Recognition of a viral tail protein by a designed minibinder

The target was a tail protein from a viral metagenome, possibly a single domain of it. Its binding site combined hydrophobic side chains, exposed backbone and loops bearing acidic residues.

Target sequence: MNHKIQSVTLVTAGTRVRFSTSTAPWRAVTVRARPSNGSMTYVGSSDVAAGTGIQLDAGDTFTFGAEERTHSGISLASFYMDGDLAGDIVDYWAHN

Starting sequence of the 85-residue helical binder: SLEDLGLDPETRKELEKLLKKMPPSEQKYLIEQMKEAVEKGGGNAKGMRKEFKKLLKDREFKKLMNKLEVEAQFKFYRIMYKMIS

Predicted starting complex, target first:
């Protein structure tokens, strides 16, 4: 079994941060807003921005999956975060 | 039947395009689940947010979402969070 656990840190509120440039496919990706975050973070595609996408309060989790065997998989290169407070962190866990 | 979800016309069209990627029975199921969450929310933002967050974690709902390519999943979830914002 393979997995990857990493973090992305918001450098500037309103400027999205990409999770990874790797296109390797995964079967599931779980994201978690670090419990110590001071404000809301957002997860989405390249068009993520404050108030858009999946909205995570500190400590919230969300899981994306690839159910069908014909599904092309989930690339971490498709994932971005943004947030309301610089320094806030999103942790992610990918596995196949 | 999507007009009960309180979406602007542009967002409603986007949701329609996403649903058309699915078989009609799955489309019907998803629409009914979203409408049920609105009804159970009792016409207030806090109640709707609670019910939608339950739906986002529901096993059968997630199973259908996970059939979509991840870009389509992002678009669907973005629309759902817009409905409860």

The binder initially faced the site mainly with its fourth and fifth helices and the loop between them, covering target I54, F62, F64, I74 and F79. All structures and binding effects described here were inferred by computation, not observed in experiments. Each mutant of the binder was made from the best design so far, beginning with the starting sequence.

1. The first mutant changed K to R at position 63 and E to D at position 71. The lysine had rested against target E67, and the glutamate had hydrogen-bonded to target S78. Predicted binding was reduced, and the starting design was kept. Arginine preserved the E67 contact, whereas aspartate hardly reached S78, probably because it is one methylene shorter. The cost could not be assigned to either mutation alone.

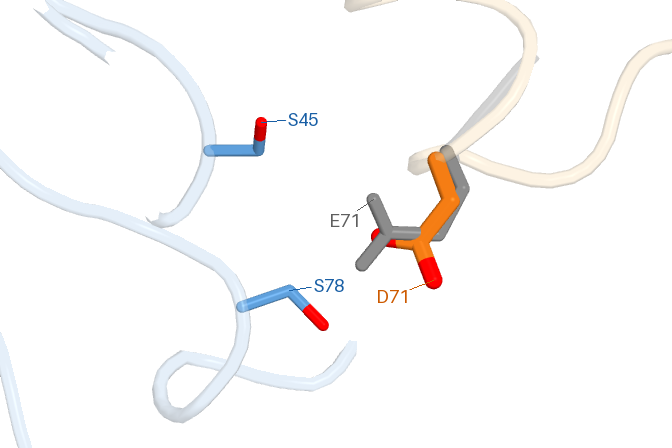
E to D at position 71 is shown near target S45 and S78, with the old side chain gray, the new one orange and target residues blue. The close-ups each come from a single predicted structure, whose polar contacts are dashed; the text goes by what most predictions agree on, which may be fewer bonds.

2. K to E at position 63 was paired with K to R at position 67, replacing lysines that lay against target E67 and E68, respectively. The calculation disfavored the pair. The glutamate made no lasting contact, and the arginine only grazed target E67 and H71. Repulsion between the new acid and this acidic loop plausibly contributed.

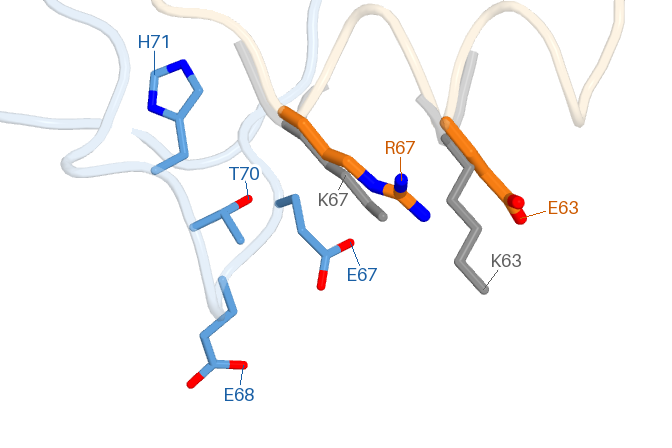
K to E at position 63 and K to R at position 67 appear with target E67, E68, T70 and H71.

3. This mutant carried N to H at position 66 and E to D at position 69. The asparagine had hydrogen-bonded to the target backbone at G65 and E67, and the glutamate to target S72. Predicted affinity fell. Histidine kept the backbone bonds and added one to target T63, which binder K62 ceased to bond, while aspartate merely brushed target H71. The ring may have fitted less comfortably than the amide, but the contacts gave no clear explanation.

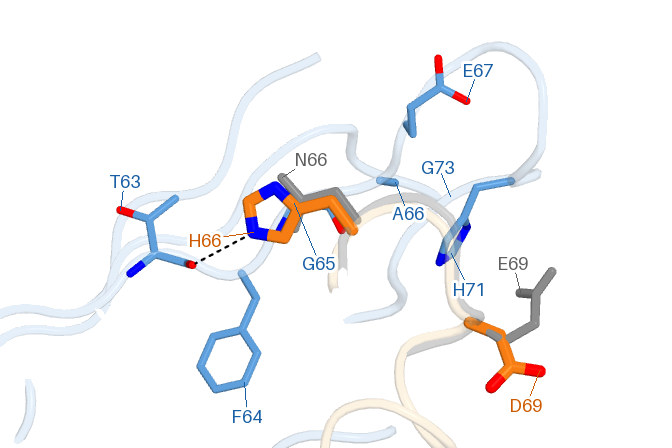
N to H at position 66 and E to D at position 69 are drawn with target T63 through E67, H71 and G73.

4. The mutations were L to R at position 68, Q to M at position 73, Y to I at position 81 and S to L at position 85. The leucine's backbone had bonded to target H71, the glutamine had bonded to the backbone of target G65, and the tyrosine had covered target I54 and Q55; the serine had no stable partner. The set was predicted to be strongly deleterious. The H71 bond survived and position 85 stayed free, but methionine traded the G65 bond for contact with target F64, and isoleucine lay against target G51 and T52. Packing by binder L56, F74 and Y77 also thinned, suggesting that the binder sat less well overall.

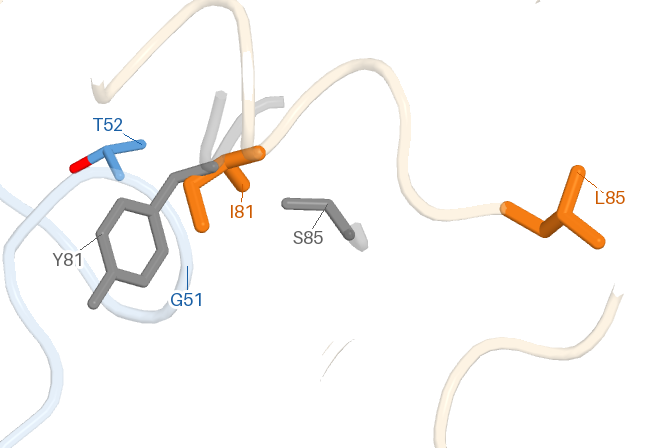
Y to I at position 81 and S to L at position 85 are shown near target G51 and T52, with the old binder laid onto the new pose.

5. R to E at position 49 and L to M at position 56 accompanied Y to M at position 77 and Y to W at position 81. On the target, the arginine had skimmed Q55, the leucine had touched F62, and the tyrosines had together covered I54, Q55, F62 and F64. Predicted binding was greatly reduced. Glutamate still skimmed Q55, both methionines made hydrophobic contacts, and tryptophan bonded to the backbone of target G51, but binder Q73 lost its bond to target G65. That loss, or a flexible chain replacing the ring at position 77, may have outweighed the gains.

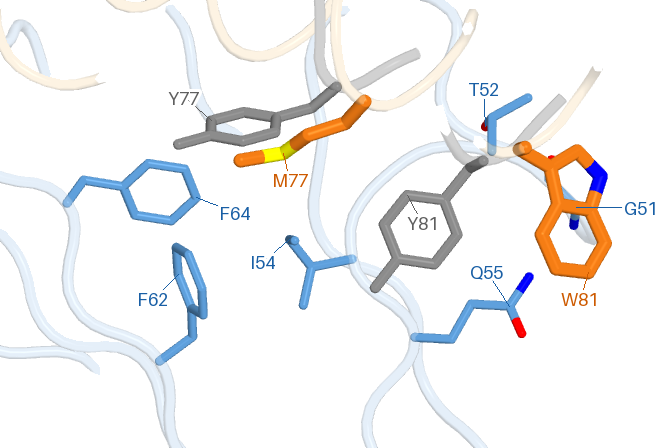
Y to M at position 77 and Y to W at position 81 appear with target G51, I54, Q55, F62 and F64, with the old binder superimposed on the new pose.

6. This mutant combined L to K at position 56, K to R at position 67, L to F at position 68 and E to Q at position 69. The original residues had contacted target F62, E68, H71 and S72, respectively. It was disfavored by the calculation. Arginine formed a salt bridge with E68, and the hydrogen bonds to H71 and S72 persisted. However, the new lysine touched target I54 instead of F62, and binder F74, Y77 and Y81 each lost some packing. A charge beside the hydrophobic patch was a possible cause.

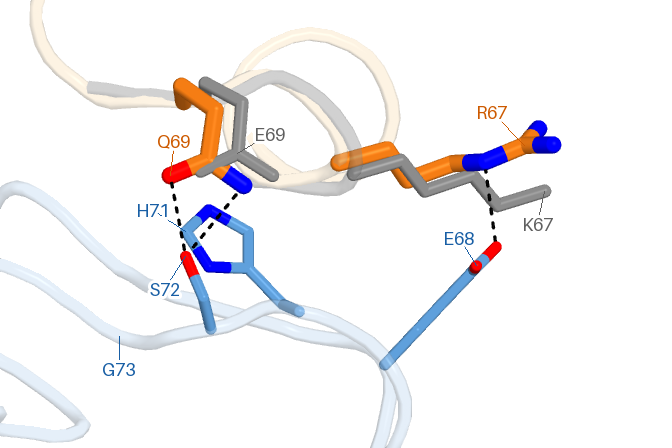
K to R at position 67 and E to Q at position 69 are shown with target E68, H71, S72 and G73.

7. N to H at position 66 was combined with K to E at position 67. The asparagine had bonded to target G65 and E67, and the lysine had leaned on target E68. Predicted affinity fell, leaving the starting sequence as the best design so far. Histidine spread along the target from T63 to E67, again taking over binder K62's bond to T63, while glutamate found no steady partner. The acidic loop probably repelled it, although histidine may have shared the cost.

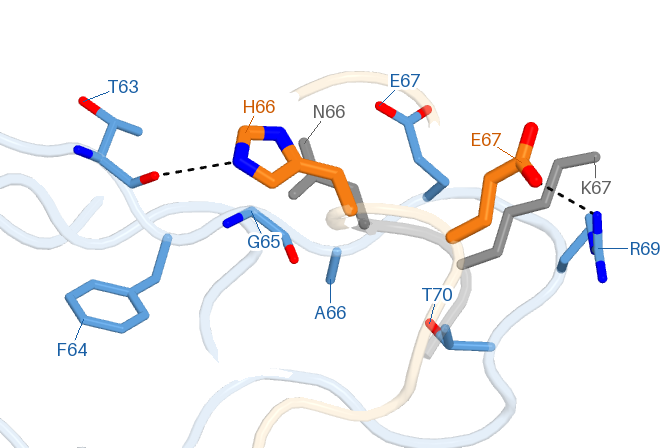
N to H at position 66 and K to E at position 67 appear with target T63 through E67, R69 and T70.

8. F to L at position 74 was made with S to Q at position 85. The phenylalanine had sat among target G44, S45, F64, S78 and F79, and the serine had lacked a regular contact. Predicted binding was improved, and both mutations were carried forward. Leucine touched the same residues as the ring, while glutamine hydrogen-bonded to the backbone of target G51. An easier fit in the pocket, the longer polar chain at the terminus, or both could have been responsible.

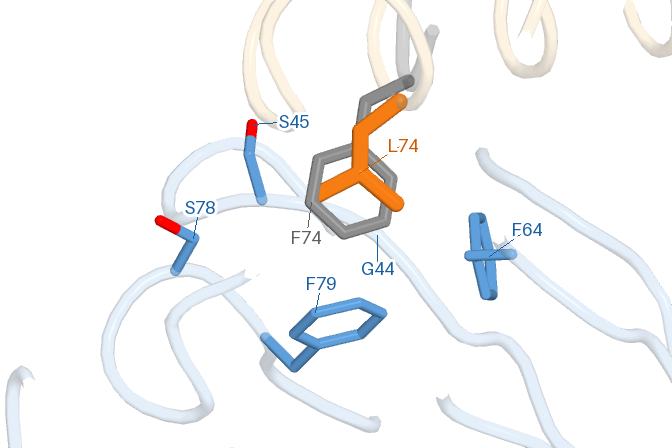
F to L at position 74 is shown among target G44, S45, F64, S78 and F79.

9. The next mutant changed Q to M at position 73 and R to K at position 78. The glutamine had bonded to the backbone of target G65; the arginine had formed a salt bridge with target D47 and touched G53. The calculation strongly disfavored it. Lysine retained the bridge, and binder K53 gained bridges to target D57 and D60, though binder E69 lost its bond to target S72. Methionine lay against target F64 without bonding to G65. As in mutant 4, hydrophobic contact seemed a poor substitute for that hydrogen bond.

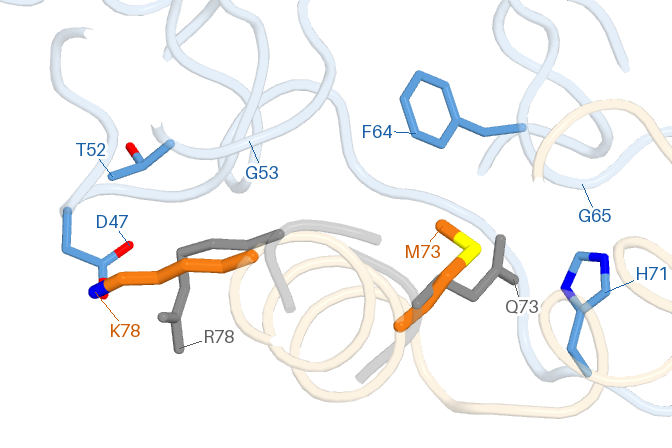
Q to M at position 73 and R to K at position 78 are drawn with target D47, T52, F64 and G65.

10. L to F at position 68 and E to R at position 69 were joined by Y to H at position 77 and Q to D at position 85. The leucine, glutamate and glutamine had bonded to target H71, S72 and G51, and the tyrosine had covered target I54, F62 and F64. Predicted affinity fell sharply. Phenylalanine kept the backbone bond to H71, but the S72 and G51 bonds vanished, as did that between binder Q73 and target G65. Histidine retained the tyrosine's neighbors, although its smaller, more polar ring may have suited them less well.

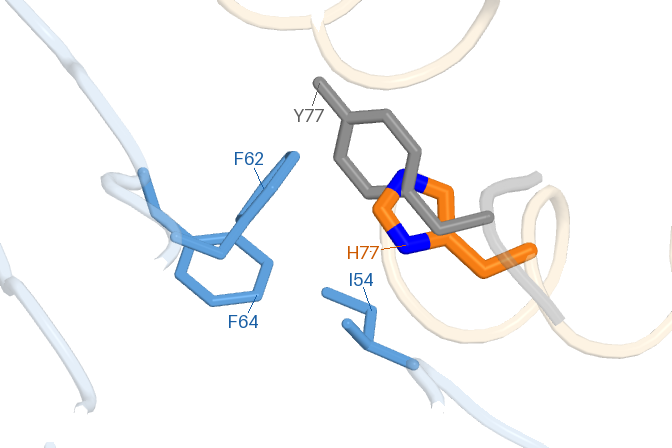
Y to H at position 77 appears with target I54, F62 and F64.

11. Y to E at position 77 came with R to V at position 78. The tyrosine had lain across target I54, F62 and F64, and the arginine had paired with target D47. The combination was predicted to be highly deleterious, and no reliable binding arrangement emerged. New contacts therefore could not be assigned. Presumably an acid was ill suited to the hydrophobic patch, and valine could not replace the salt bridge.

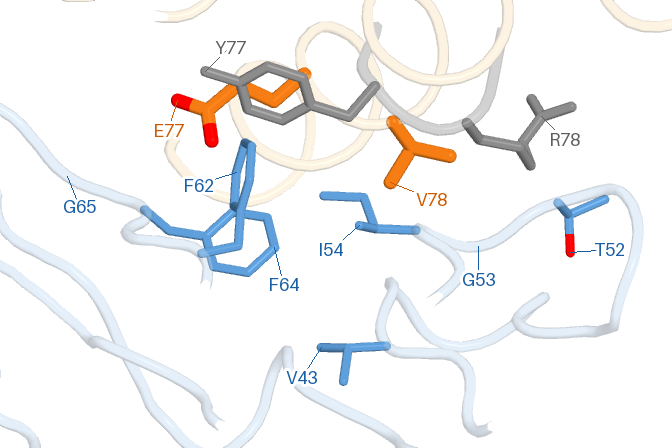
Y to E at position 77 and R to V at position 78 are shown with target T52, G53, I54, F62 and F64.

12. This mutant carried V to L at position 38, K to L at position 62, V to I at position 70 and Y to S at position 81. Binder V38 had no regular target contact, while the lysine had bonded to the backbone of target T63. Binder V70 had touched target I74 and F79, and the tyrosine had covered target G53 through Q55. Predicted affinity rose, making this the best design so far. Position 38 remained free, binder L62 met target F62, isoleucine additionally reached target F64, and serine touched target T52 and bonded to the G53 backbone. Binder K53 also bridged to target D57 and D60. Fuller hydrophobic packing and the new backbone bond were plausible contributors, but no mutation was tested alone.

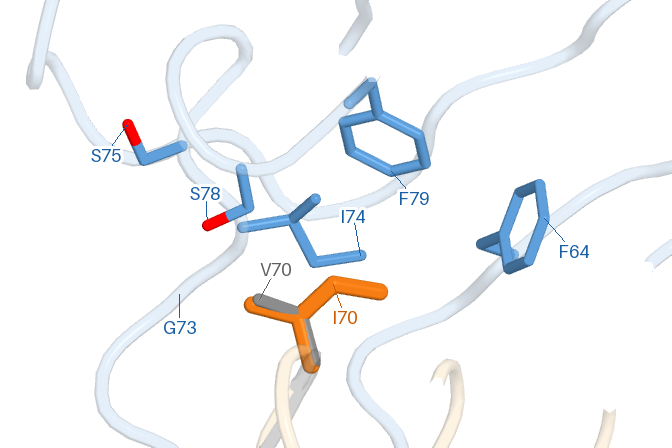
V to I at position 70 is drawn with target F64, I74, S78 and F79.

13. The mutations were K to H at position 53, K to Q at position 67, L to V at position 74 and S to D at position 81. The lysines had engaged target D57, D60, E67 and E68, the leucine had occupied the pocket by target F64 and F79, and the serine had bonded to target G53. Predicted binding was severely reduced. The binder could not be placed with confidence, so contacts offered no explanation. Valine may have underfilled the pocket, and the shift toward negative charge may have been unfavorable at an acidic site.

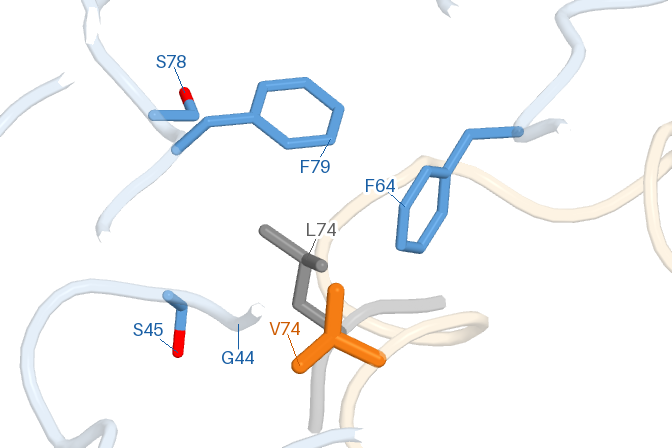
L to V at position 74 appears with target G44, S45, F64, S78 and F79.

14. E to K at position 69 was paired with Q to H at position 85. The glutamate had touched target H71 and bonded to S72, and the glutamine had bonded to target G51. Predicted binding was essentially unchanged, and the mutations were not retained. Lysine only brushed H71, and histidine had no lasting contact. The lost hydrogen bonds apparently contributed little, perhaps because water could replace them.

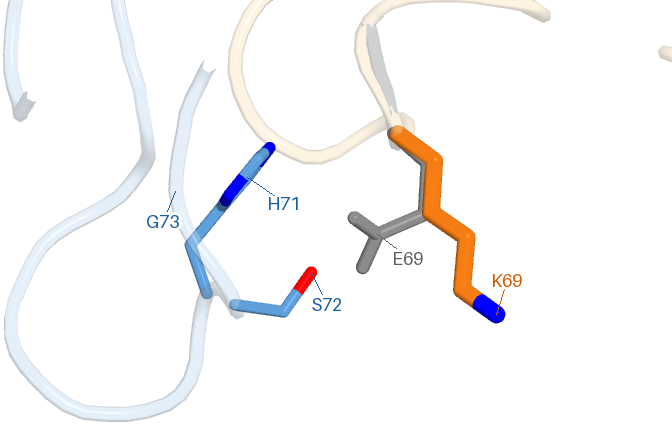
E to K at position 69 is shown near target H71, S72 and G73.

15. K to S at position 53 and L to N at position 68 accompanied E to R at position 71 and Q to N at position 85. The lysine had bridged to target D57 and D60, and the others had bonded to target H71, S78 and G51, respectively. The set was predicted to be roughly neutral and was not carried forward. Of those bonds, only the one to H71 survived, since it used the binder's backbone. The salt bridges and other bonds thus seemed dispensable, although opposing effects could have cancelled.

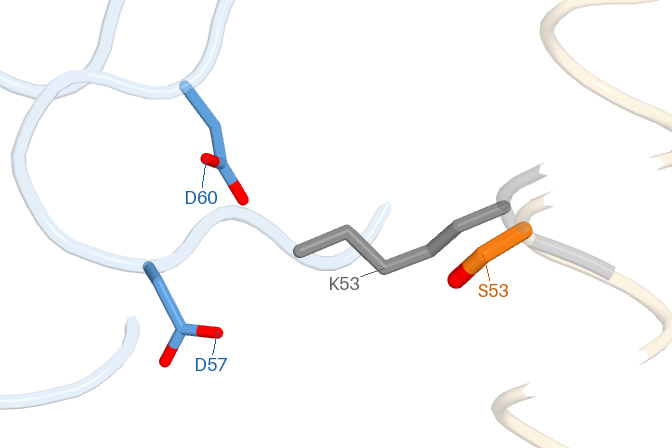
K to S at position 53 appears with target D57 and D60.

16. I to W at position 70 was combined with E to A at position 71. The isoleucine had nestled against target F64, I74 and F79, and the glutamate had bonded to target S78. The mutant was heavily disfavored by the calculation. Tryptophan kept those hydrophobic neighbors, reached S78 and bonded to the backbone of target S75, while alanine made no steady contact. Binder K63, K67 and L74 lost contact with target E67, E68 and F64, respectively, suggesting that the bulky ring displaced its neighbors.

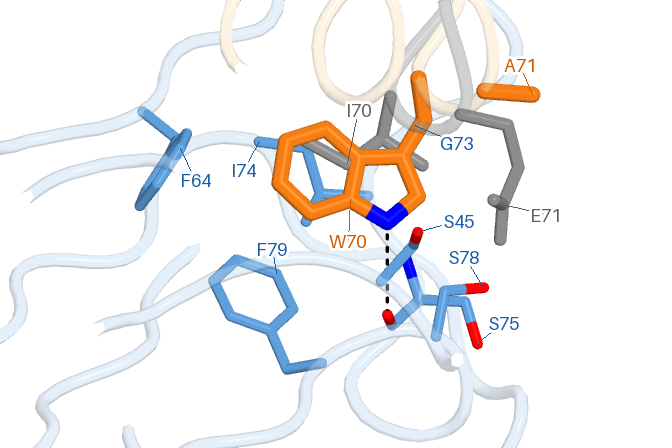
I to W at position 70 and E to A at position 71 are drawn with target F64, I74, S75, S78 and F79.

Mutant 12 was the best design overall, with a confidently modelled interface and predicted binding greatly improved over the start. It carried L74 and Q85 from mutant 8, together with L38, L62, I70 and S81.

Final binder sequence: SLEDLGLDPETRKELEKLLKKMPPSEQKYLIEQMKEALEKGGGNAKGMRKEFKKLLKDREFLKLMNKLEIEAQLKFYRIMSKMIQ

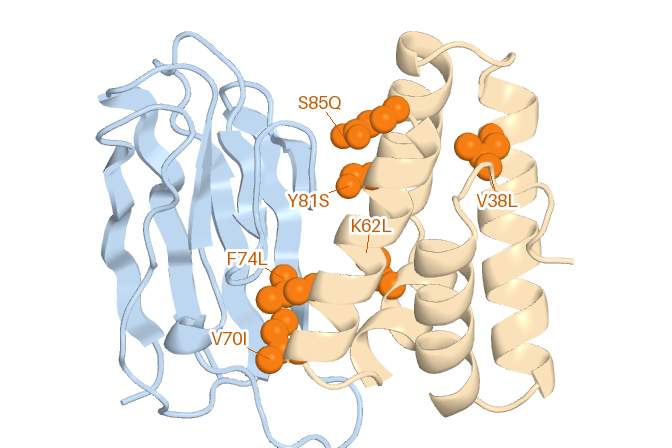
The whole final complex is shown with the target pale blue, the binder pale orange and side chains that differ from the start as orange spheres.

The predictions favored a hydrophobic center with closely matched side-chain sizes: binder I70 and L74 around target F64 and F79, binder Y77 across target I54, F62 and F64, and binder L56 and L62 against target F62. Around it, the favored design read the target backbone with amides at positions 66 and 73 and a small hydroxyl side chain at 81. It also placed binder K63 and K67 beside target E67 and E68, and binder R78 opposite target D47. Binder positions 53, 68, 69, 71 and 85 appeared more tolerant.

Disfavored mutants included those with a charge at binder position 56 or 77, an acid at 63, 67 or 81, histidine at 66, tryptophan at 70, methionine at 73 or valine at 74, as well as every one that replaced Y77. Because mutations always came in groups, each of these preferences remained an inference.